# Varying an antibody Fv against a PemK-like protein

The starting design was an antibody Fv modelled against a PemK-like family protein from Lactobacillaceae.

Target sequence: MFQTFKRGDIVLMNFNPSKGHEQKGYRPALVWTNQEAQTVSGFAVVIPITSHDKNYPLHVRIDNKTDNIRGVIMVDQLISIDLMARHLKLVGNCGKHILDEVDSIVADMTD

Starting design: VH: QVQLQESGPGLVKPSQTLSLTCSFSGFSFDDEDDLMGWIRQPSGKGLEWLAYIFQEFGSLYNPSLKSRLTISKDTSKNQVSLKITSVTAADTAVYFCARIENMAFAYWGQGTLVTVSS VL: DIQMTQSTSSLSASVGDRVTITCRASQRINGDLAWYQQKPGKAVKLLIYYASTLQSGVPSRFSGSGSGTDYTLTISSLQQEDFATYFCQQEYMTPWTFGQGTKLEIK

Here is the predicted structure of the unmutated complex.
Amino acid sequence: MFQTFKRGDIVLMNFNPSKGHEQKGYRPALVWTNQEAQTVSGFAVVIPITSHDKNYPLHVRIDNKTDNIRGVIMVDQLISIDLMARHLKLVGNCGKHILDEVDSIVADMTD
Amino acid sequence: QVQLQESGPGLVKPSQTLSLTCSFSGFSFDDEDDLMGWIRQPSGKGLEWLAYIFQEFGSLYNPSLKSRLTISKDTSKNQVSLKITSVTAADTAVYFCARIENMAFAYWGQGTLVTVSS
Amino acid sequence: DIQMTQSTSSLSASVGDRVTITCRASQRINGDLAWYQQKPGKAVKLLIYYASTLQSGVPSRFSGSGSGTDYTLTISSLQQEDFATYFCQQEYMTPWTFGQGTKLEIK
Repeated sequence: MFQTFKRGDIVLMNFNPSKGHEQKGYRPALVWTNQEAQTVSGFAVVIPITSHDKNYPLHVRIDNKTDNIRGVIMVDQLISIDLMARHLKLVGNCGKHILDEVDSIVADMTD
Repeated sequence: QVQLQESGPGLVKPSQTLSLTCSFSGFSFDDEDDLMGWIRQPSGKGLEWLAYIFQEFGSLYNPSLKSRLTISKDTSKNQVSLKITSVTAADTAVYFCARIENMAFAYWGQGTLVTVSS
Repeated sequence: DIQMTQSTSSLSASVGDRVTITCRASQRINGDLAWYQQKPGKAVKLLIYYASTLQSGVPSRFSGSGSGTDYTLTISSLQQEDFATYFCQQEYMTPWTFGQGTKLEIK
């Protein structure tokens, strides 16, 4: 049995090992998939956050009105991770507005 | 060698702002995910997490104290600071700064006692 | 918030004893638990993180175990320098919370 996370939850996790331009190191990420999908598969899709804001159209800036995590959500770098194999530390939730923006970008990428 | 040293006022009157500084050496605070934090311990009592700050990913606060806390950094001086506004006797404690690794408080300072007394 | 409970506030033991200190979380924490040692006048020392991973420089007589809500710190053969207060802390979700401590005293 493993614990699951809500859509839009912000977690800290270690992204190593990584290759090429994939994100690496211990950094925040957005949990994108819902708890039912996580329960069924044992996996979650997460989207890493970077501090390097290049105003890229596939990136979503986190609103700094919260005292939580800052940075940009790199929607083009979403990744599926094993919830039993990784340590995810829950630190917040991005809220509906940010999550809707992420959803819109994902829809555009598969349109 | 990793070292952390807290400094603070020792004595603060109720309703004033408590300011603490942590000076550190033996490690860098320059990677985006580097993380420092503050913990306190009232006399003869348990430990309470106050805040932590990333180099680049922002800061998080204990919700019970969030309205009164500000954590900040000055990387050019190797310092992290904490302010607590509107203090009361309940804020009397030993205050520790720490370096976080693997989301654990891996290295701690020796602590500084702050007493809130009228 | 996740509450961490150390049901024993004080233990007495002798050098050479095997000592077990317990910690219970108010919900499952996926093994995201740390143990700390505190001595008067000294910096707090991290012993164990992720329930069972030994911090660098910590003697191998210290070990951690547990899962779900129930966790233990074990000292396999108590040494004179091990008399201290031990705290558990959950590292699963904010706010990070600590147990109230277990003081290990010389018998």

All structures and effects described here came from computational prediction, and none was confirmed by experiment. Residues are numbered sequentially along each chain, not by an antibody scheme.

In the heavy chain, CDR-H1 met target Tyr26, Arg27 and Ser51, while CDR-H2 spread across target Leu12, Pro28, Ile49 and Ile69. CDR-H3 reached target Leu12, Tyr26 and Lys89. The light chain paired its CDR-L3 backbone with target Leu90 and offered two acidic side chains to target Lys89.

Each mutant was built from, and compared with, the best design up to that point, called the reference.

## Heavy Phe54 to Ile

Heavy Phe54, in CDR-H2, rested against target Leu12 and Ile69. The Ile mutant was compared with the reference, and its predicted binding was judged worse.

Ile54 kept target Leu12 but lost Ile69, and heavy Asp33 lost a hydrogen bond. The smaller side chain probably covered this hydrophobic patch less well.

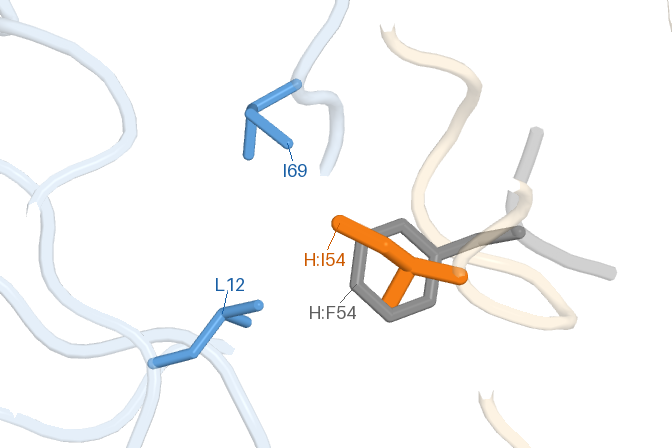
Heavy Phe54 to Ile, with the old side chain in gray, the new one in orange, and target Leu12 and Ile69 in blue. Each close-up shows one of several predicted models, with close polar atoms joined by dashes; the text follows the consensus of the predictions, so the two can differ.

## Heavy Phe54 to Val

The same ring, lying on target Leu12 and Ile69, was next replaced by Val. Set against the reference, this mutant's predicted affinity came out behind.

Val54 touched both residues, but heavy Glu32 and Asp33 each lost a hydrogen bond. The ring may have helped seat the neighbouring loop as well as covering the patch. Phe54 stayed.

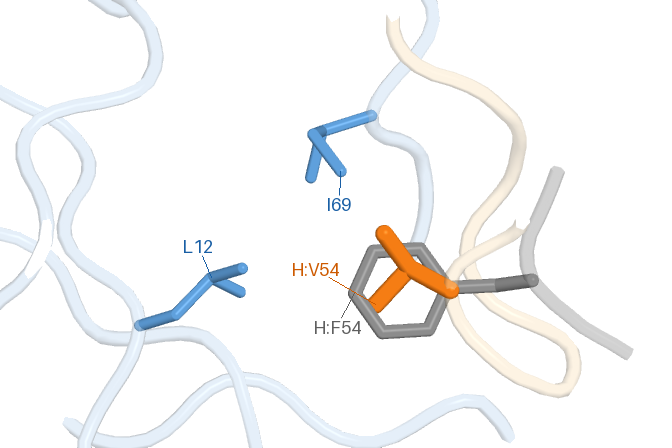
Heavy Phe54 to Val beside target Leu12 and Ile69.

## Heavy Leu60 to Trp

Heavy Leu60, further along CDR-H2, touched target Val91. With Trp there, modelled binding seemed far weaker than for the reference.

The mutant could not be placed reliably on the target, so its contacts were unknown. The bulky indole may have needed more room than the site offered.

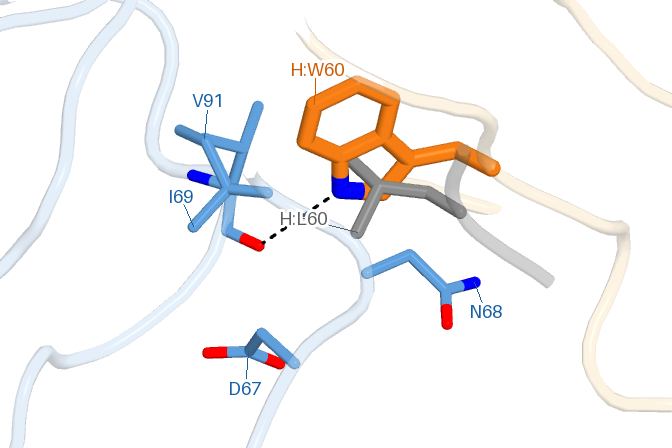
Heavy Leu60 to Trp near target Asp67, Asn68, Ile69 and Val91.

## Heavy Asp33 to Met

Heavy Asp33, in CDR-H1, lay against target Tyr26 and hydrogen-bonded to its backbone. When the Met mutant was assessed against the reference, its computed binding was judged better.

Met33 gave up that bond and stretched along target Gly25, Tyr26 and Arg27. A flexible, nonpolar chain plausibly covered more surface while avoiding the cost of stripping water from a carboxylate. This mutant became the reference.

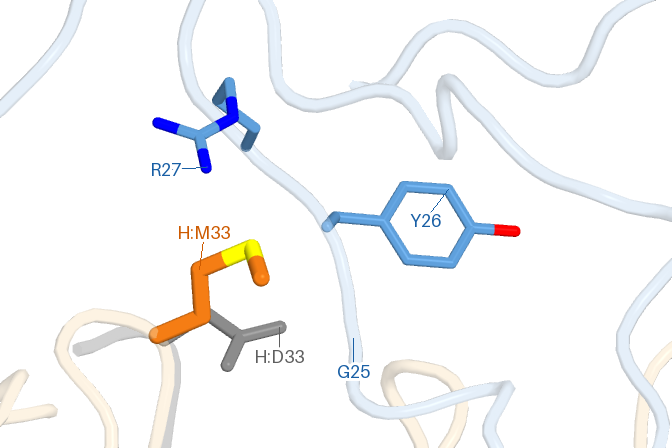
Heavy Asp33 to Met alongside target Gly25, Tyr26 and Arg27.

## Heavy Phe57 to Asn

Heavy Phe57, in CDR-H2, nestled among target Pro28, Ile49, Thr50 and Ser51 and shared a backbone hydrogen bond with target Arg70. The Asn mutant's predicted affinity came out far behind that of the reference.

No dependable binding arrangement emerged. A small polar amide was probably a poor substitute for the ring's broad nonpolar face.

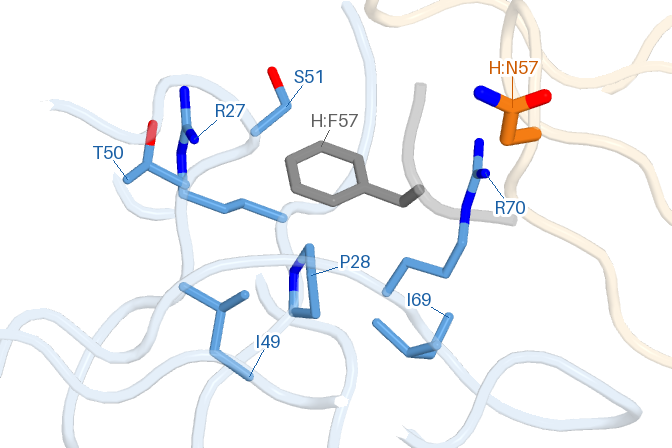
Heavy Phe57 to Asn, overlaid on the reference pose, with target Pro28, Ile49, Thr50, Ser51 and Arg70.

## Heavy Glu32 to Asp

Heavy Glu32, in CDR-H1, formed a salt bridge with target Arg27 and a hydrogen bond with target Ser51. Expected binding strength for the Asp mutant seemed lower than for the reference.

Asp32 made neither interaction and only grazed target Tyr26. The charge was unchanged, so the likely problem was reach, since Asp is one methylene shorter.

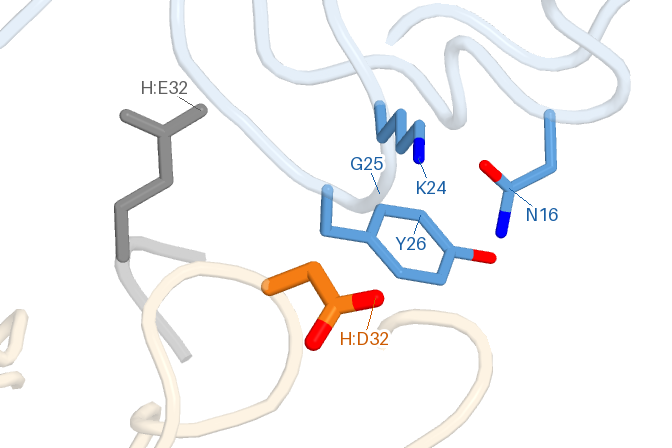
Heavy Glu32 to Asp, with the reference overlaid on the mutant's pose, near target Asn16, Lys24, Gly25 and Tyr26.

## Heavy Leu60 to Val

In the current reference, heavy Leu60 contacted target Ile69 as well as Val91. The Val mutant was weighed against it, and its predicted binding was judged better.

Val60 kept both contacts. Some contacts elsewhere disappeared, but heavy Ile100 and Met103 now reached target Gln23. The compact side chain may have let the Fv settle differently, bringing CDR-H3 into closer contact. Val60 joined Met33 in the reference.

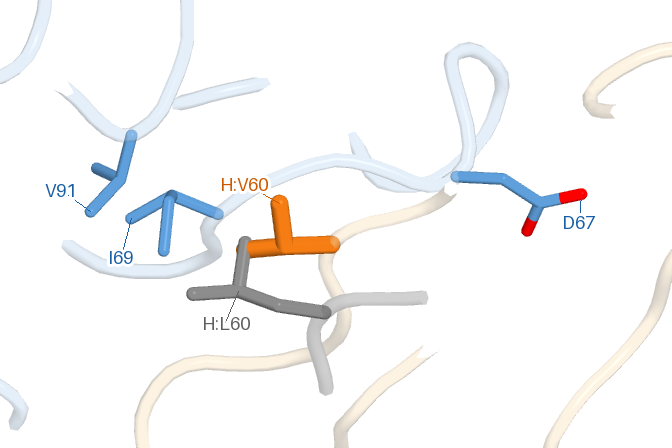
Heavy Leu60 to Val near target Asp67, Ile69 and Val91.

## Heavy Leu35 to Ile

Heavy Leu35, in CDR-H1, leaned on target Gln23. Set against the reference, the Ile mutant's computed affinity came out behind.

Ile35 had no consistent contact with the target, and heavy Ile100 and Met103 also lost contacts with target Gln23. Leu and Ile are isomers, so branching closer to the backbone probably spoiled the fit.

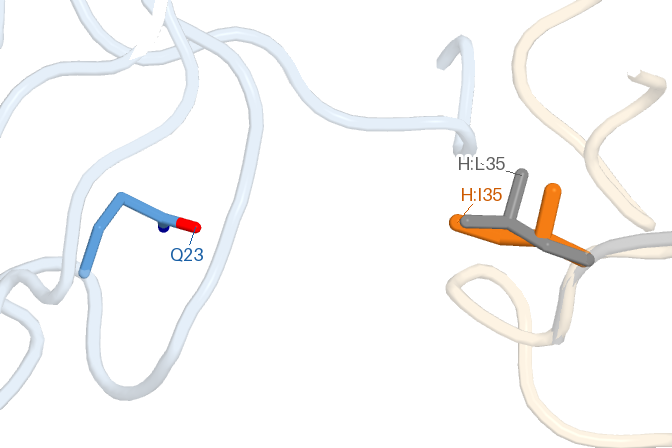
Heavy Leu35 to Ile beside target Gln23.

## Heavy Glu32 to Tyr

Heavy Glu32 still paired with target Arg27, lying against it, and hydrogen-bonded to target Ser51. Predicted binding strength for the Tyr mutant seemed far lower than for the reference.

The modelled complex was too uncertain to interpret. Tyr removed the negative charge and added bulk, and either change could have upset a site suited to a long acidic side chain.

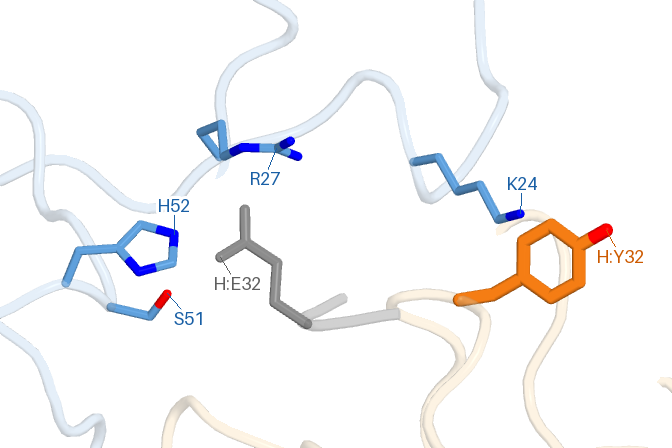
Heavy Glu32 to Tyr, overlaid on the reference pose, with target Lys24, Arg27, Ser51 and His52.

## Heavy Met33 to Tyr

Heavy Met33 by now touched target Leu12, Tyr26 and Arg27, and its backbone hydrogen-bonded to target Gln23. The Tyr mutant was compared with the reference, and its modelled binding was judged far worse.

Tyr33 lay along target Lys24 through Arg27 but lost Leu12 and Gln23. CDR-H3 lost contacts with target Gln23 too. The rigid ring apparently could not follow the path that Met took.

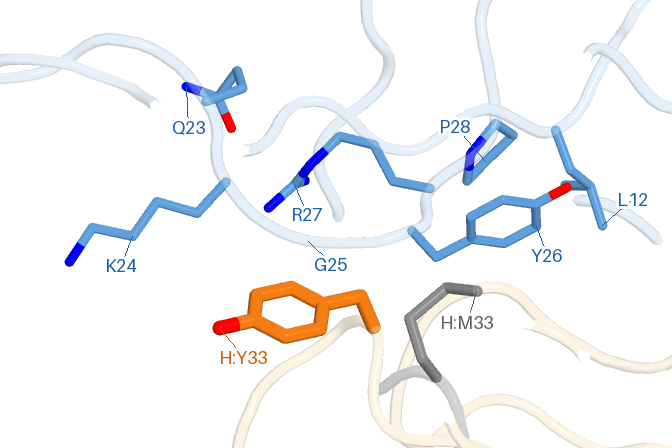
Heavy Met33 to Tyr with target Leu12 and Gln23 through Pro28.

## Heavy Met33 to Phe

Phe was also tried in place of heavy Met33, amid target Leu12, Gln23, Tyr26 and Arg27. This mutant's predicted affinity came out far behind that of the reference.

Phe33 touched target Lys24, Gly25 and Arg27, but no longer Leu12, Gln23 or Tyr26. Both aromatic residues fared badly, which pointed to the ring rather than the Tyr hydroxyl. Met33 stayed.

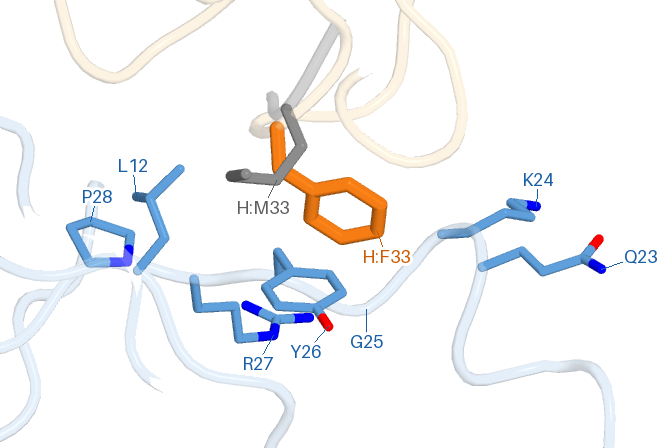
Heavy Met33 to Phe with target Leu12 and Gln23 through Pro28.

## Light Tyr92 to Leu

Light Tyr92, in CDR-L3, rested on and hydrogen-bonded to target Gln3, while its backbone paired with target Leu90. Computed binding strength for the Leu mutant seemed higher than for the reference.

Leu92 kept only the backbone bond. Next door, light Glu91 traded its salt bridge with target Lys89 for a backbone hydrogen bond. These contacts did not clearly explain the gain. Leu92 was carried into the reference.

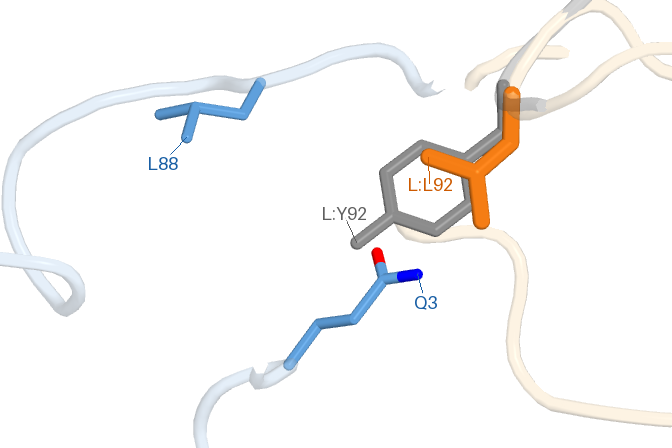
Light Tyr92 to Leu near target Gln3 and Leu88.

## Heavy Phe57 to Ile

Heavy Phe57 still sat among target Pro28, Ile49, Thr50 and Ser51, its backbone bonded to target Arg70. The Ile mutant was assessed against the reference, and its predicted binding was judged far worse.

Ile57 retained only target Pro28. Together with the Asn result, this suggested that the site needed the ring's size and flat shape as well as its hydrophobicity.

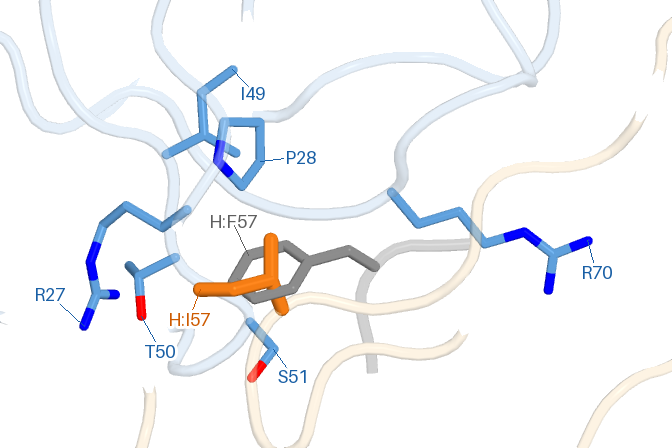
Heavy Phe57 to Ile with target Arg27, Pro28, Ile49, Thr50, Ser51 and Arg70.

## Heavy Met103 to Val

Heavy Met103, in CDR-H3, contacted target Leu12, Gln23, Tyr26 and Lys89, with a backbone hydrogen bond to Gln23. Set against the reference, the Val mutant's expected affinity came out behind.

Val103 kept only target Tyr26 and Lys89, and heavy Leu35 and Ile100 also let go of target Gln23. Val was probably too short to span the site.

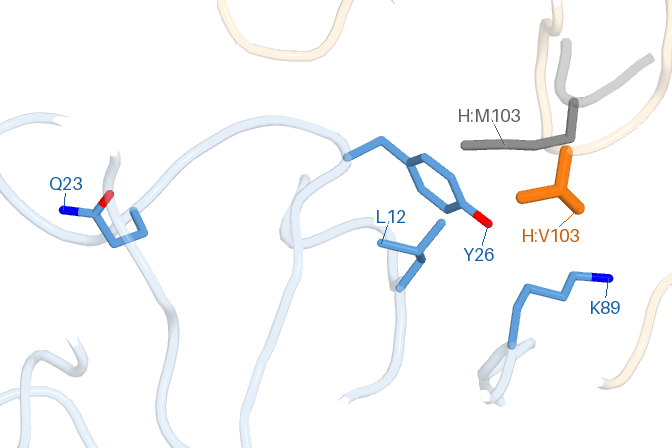
Heavy Met103 to Val among target Leu12, Gln23, Tyr26 and Lys89.

## Heavy Phe54 to Lys

Heavy Phe54 still covered target Leu12 and Ile69. With Lys in its place, predicted binding seemed far weaker than for the reference.

The prediction gave no trustworthy placement for this mutant. Setting a charge against a hydrophobic patch probably added to the cost of losing the ring.

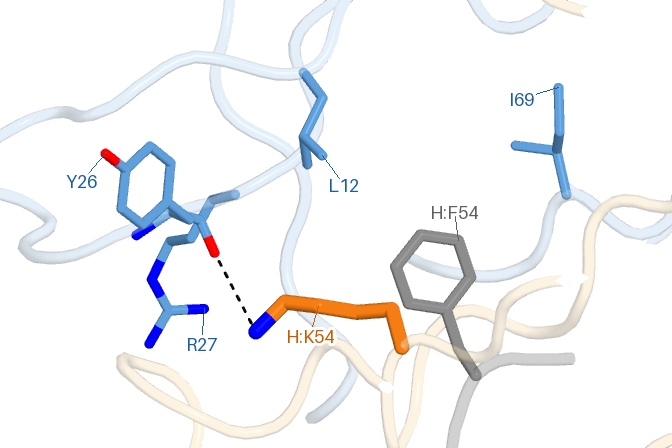
Heavy Phe54 to Lys near target Leu12, Tyr26, Arg27 and Ile69.

## The resulting design

The best design in the series combined heavy Asp33 to Met, heavy Leu60 to Val and light Tyr92 to Leu. Its interface was modelled with confidence, and its predicted binding ranked far above that of the start.

Final design: VH: QVQLQESGPGLVKPSQTLSLTCSFSGFSFDDEMDLMGWIRQPSGKGLEWLAYIFQEFGSVYNPSLKSRLTISKDTSKNQVSLKITSVTAADTAVYFCARIENMAFAYWGQGTLVTVSS VL: DIQMTQSTSSLSASVGDRVTITCRASQRINGDLAWYQQKPGKAVKLLIYYASTLQSGVPSRFSGSGSGTDYTLTISSLQQEDFATYFCQQELMTPWTFGQGTKLEIK

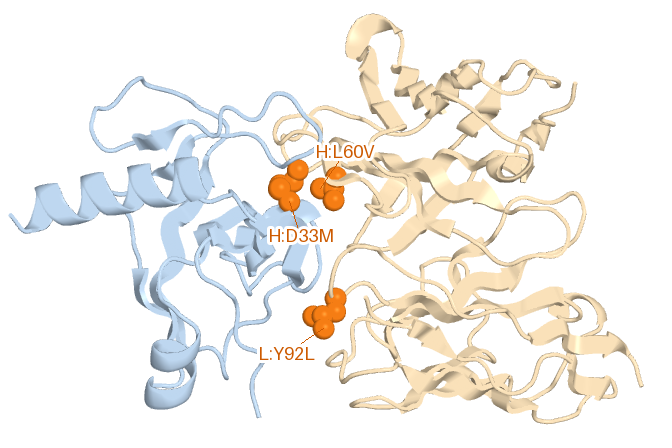
The whole final complex, with the target in pale blue, the binder in pale orange and the side chains that differ from the start as orange spheres.

## What this target wants from a binder

The predictions favored two aromatic anchors in CDR-H2: heavy Phe54 over target Leu12 and Ile69, and heavy Phe57 against target Pro28 and Ile49 through Ser51. Heavy position 32 was best served by Glu, an acid long enough to reach target Arg27 and Ser51. Around target Gln23 and Tyr26, the preference was for flexible Met at heavy positions 33 and 103, with Leu at heavy position 35. Compact Val suited heavy position 60, and Leu suited light position 92, where backbone pairing with target Leu90 persisted without the ring.

The predictions argued against aliphatic or polar replacements for either Phe anchor, aromatic rings at heavy positions 32, 33 and 60, shorter side chains at heavy positions 32 and 103, and branching near the backbone at heavy position 35.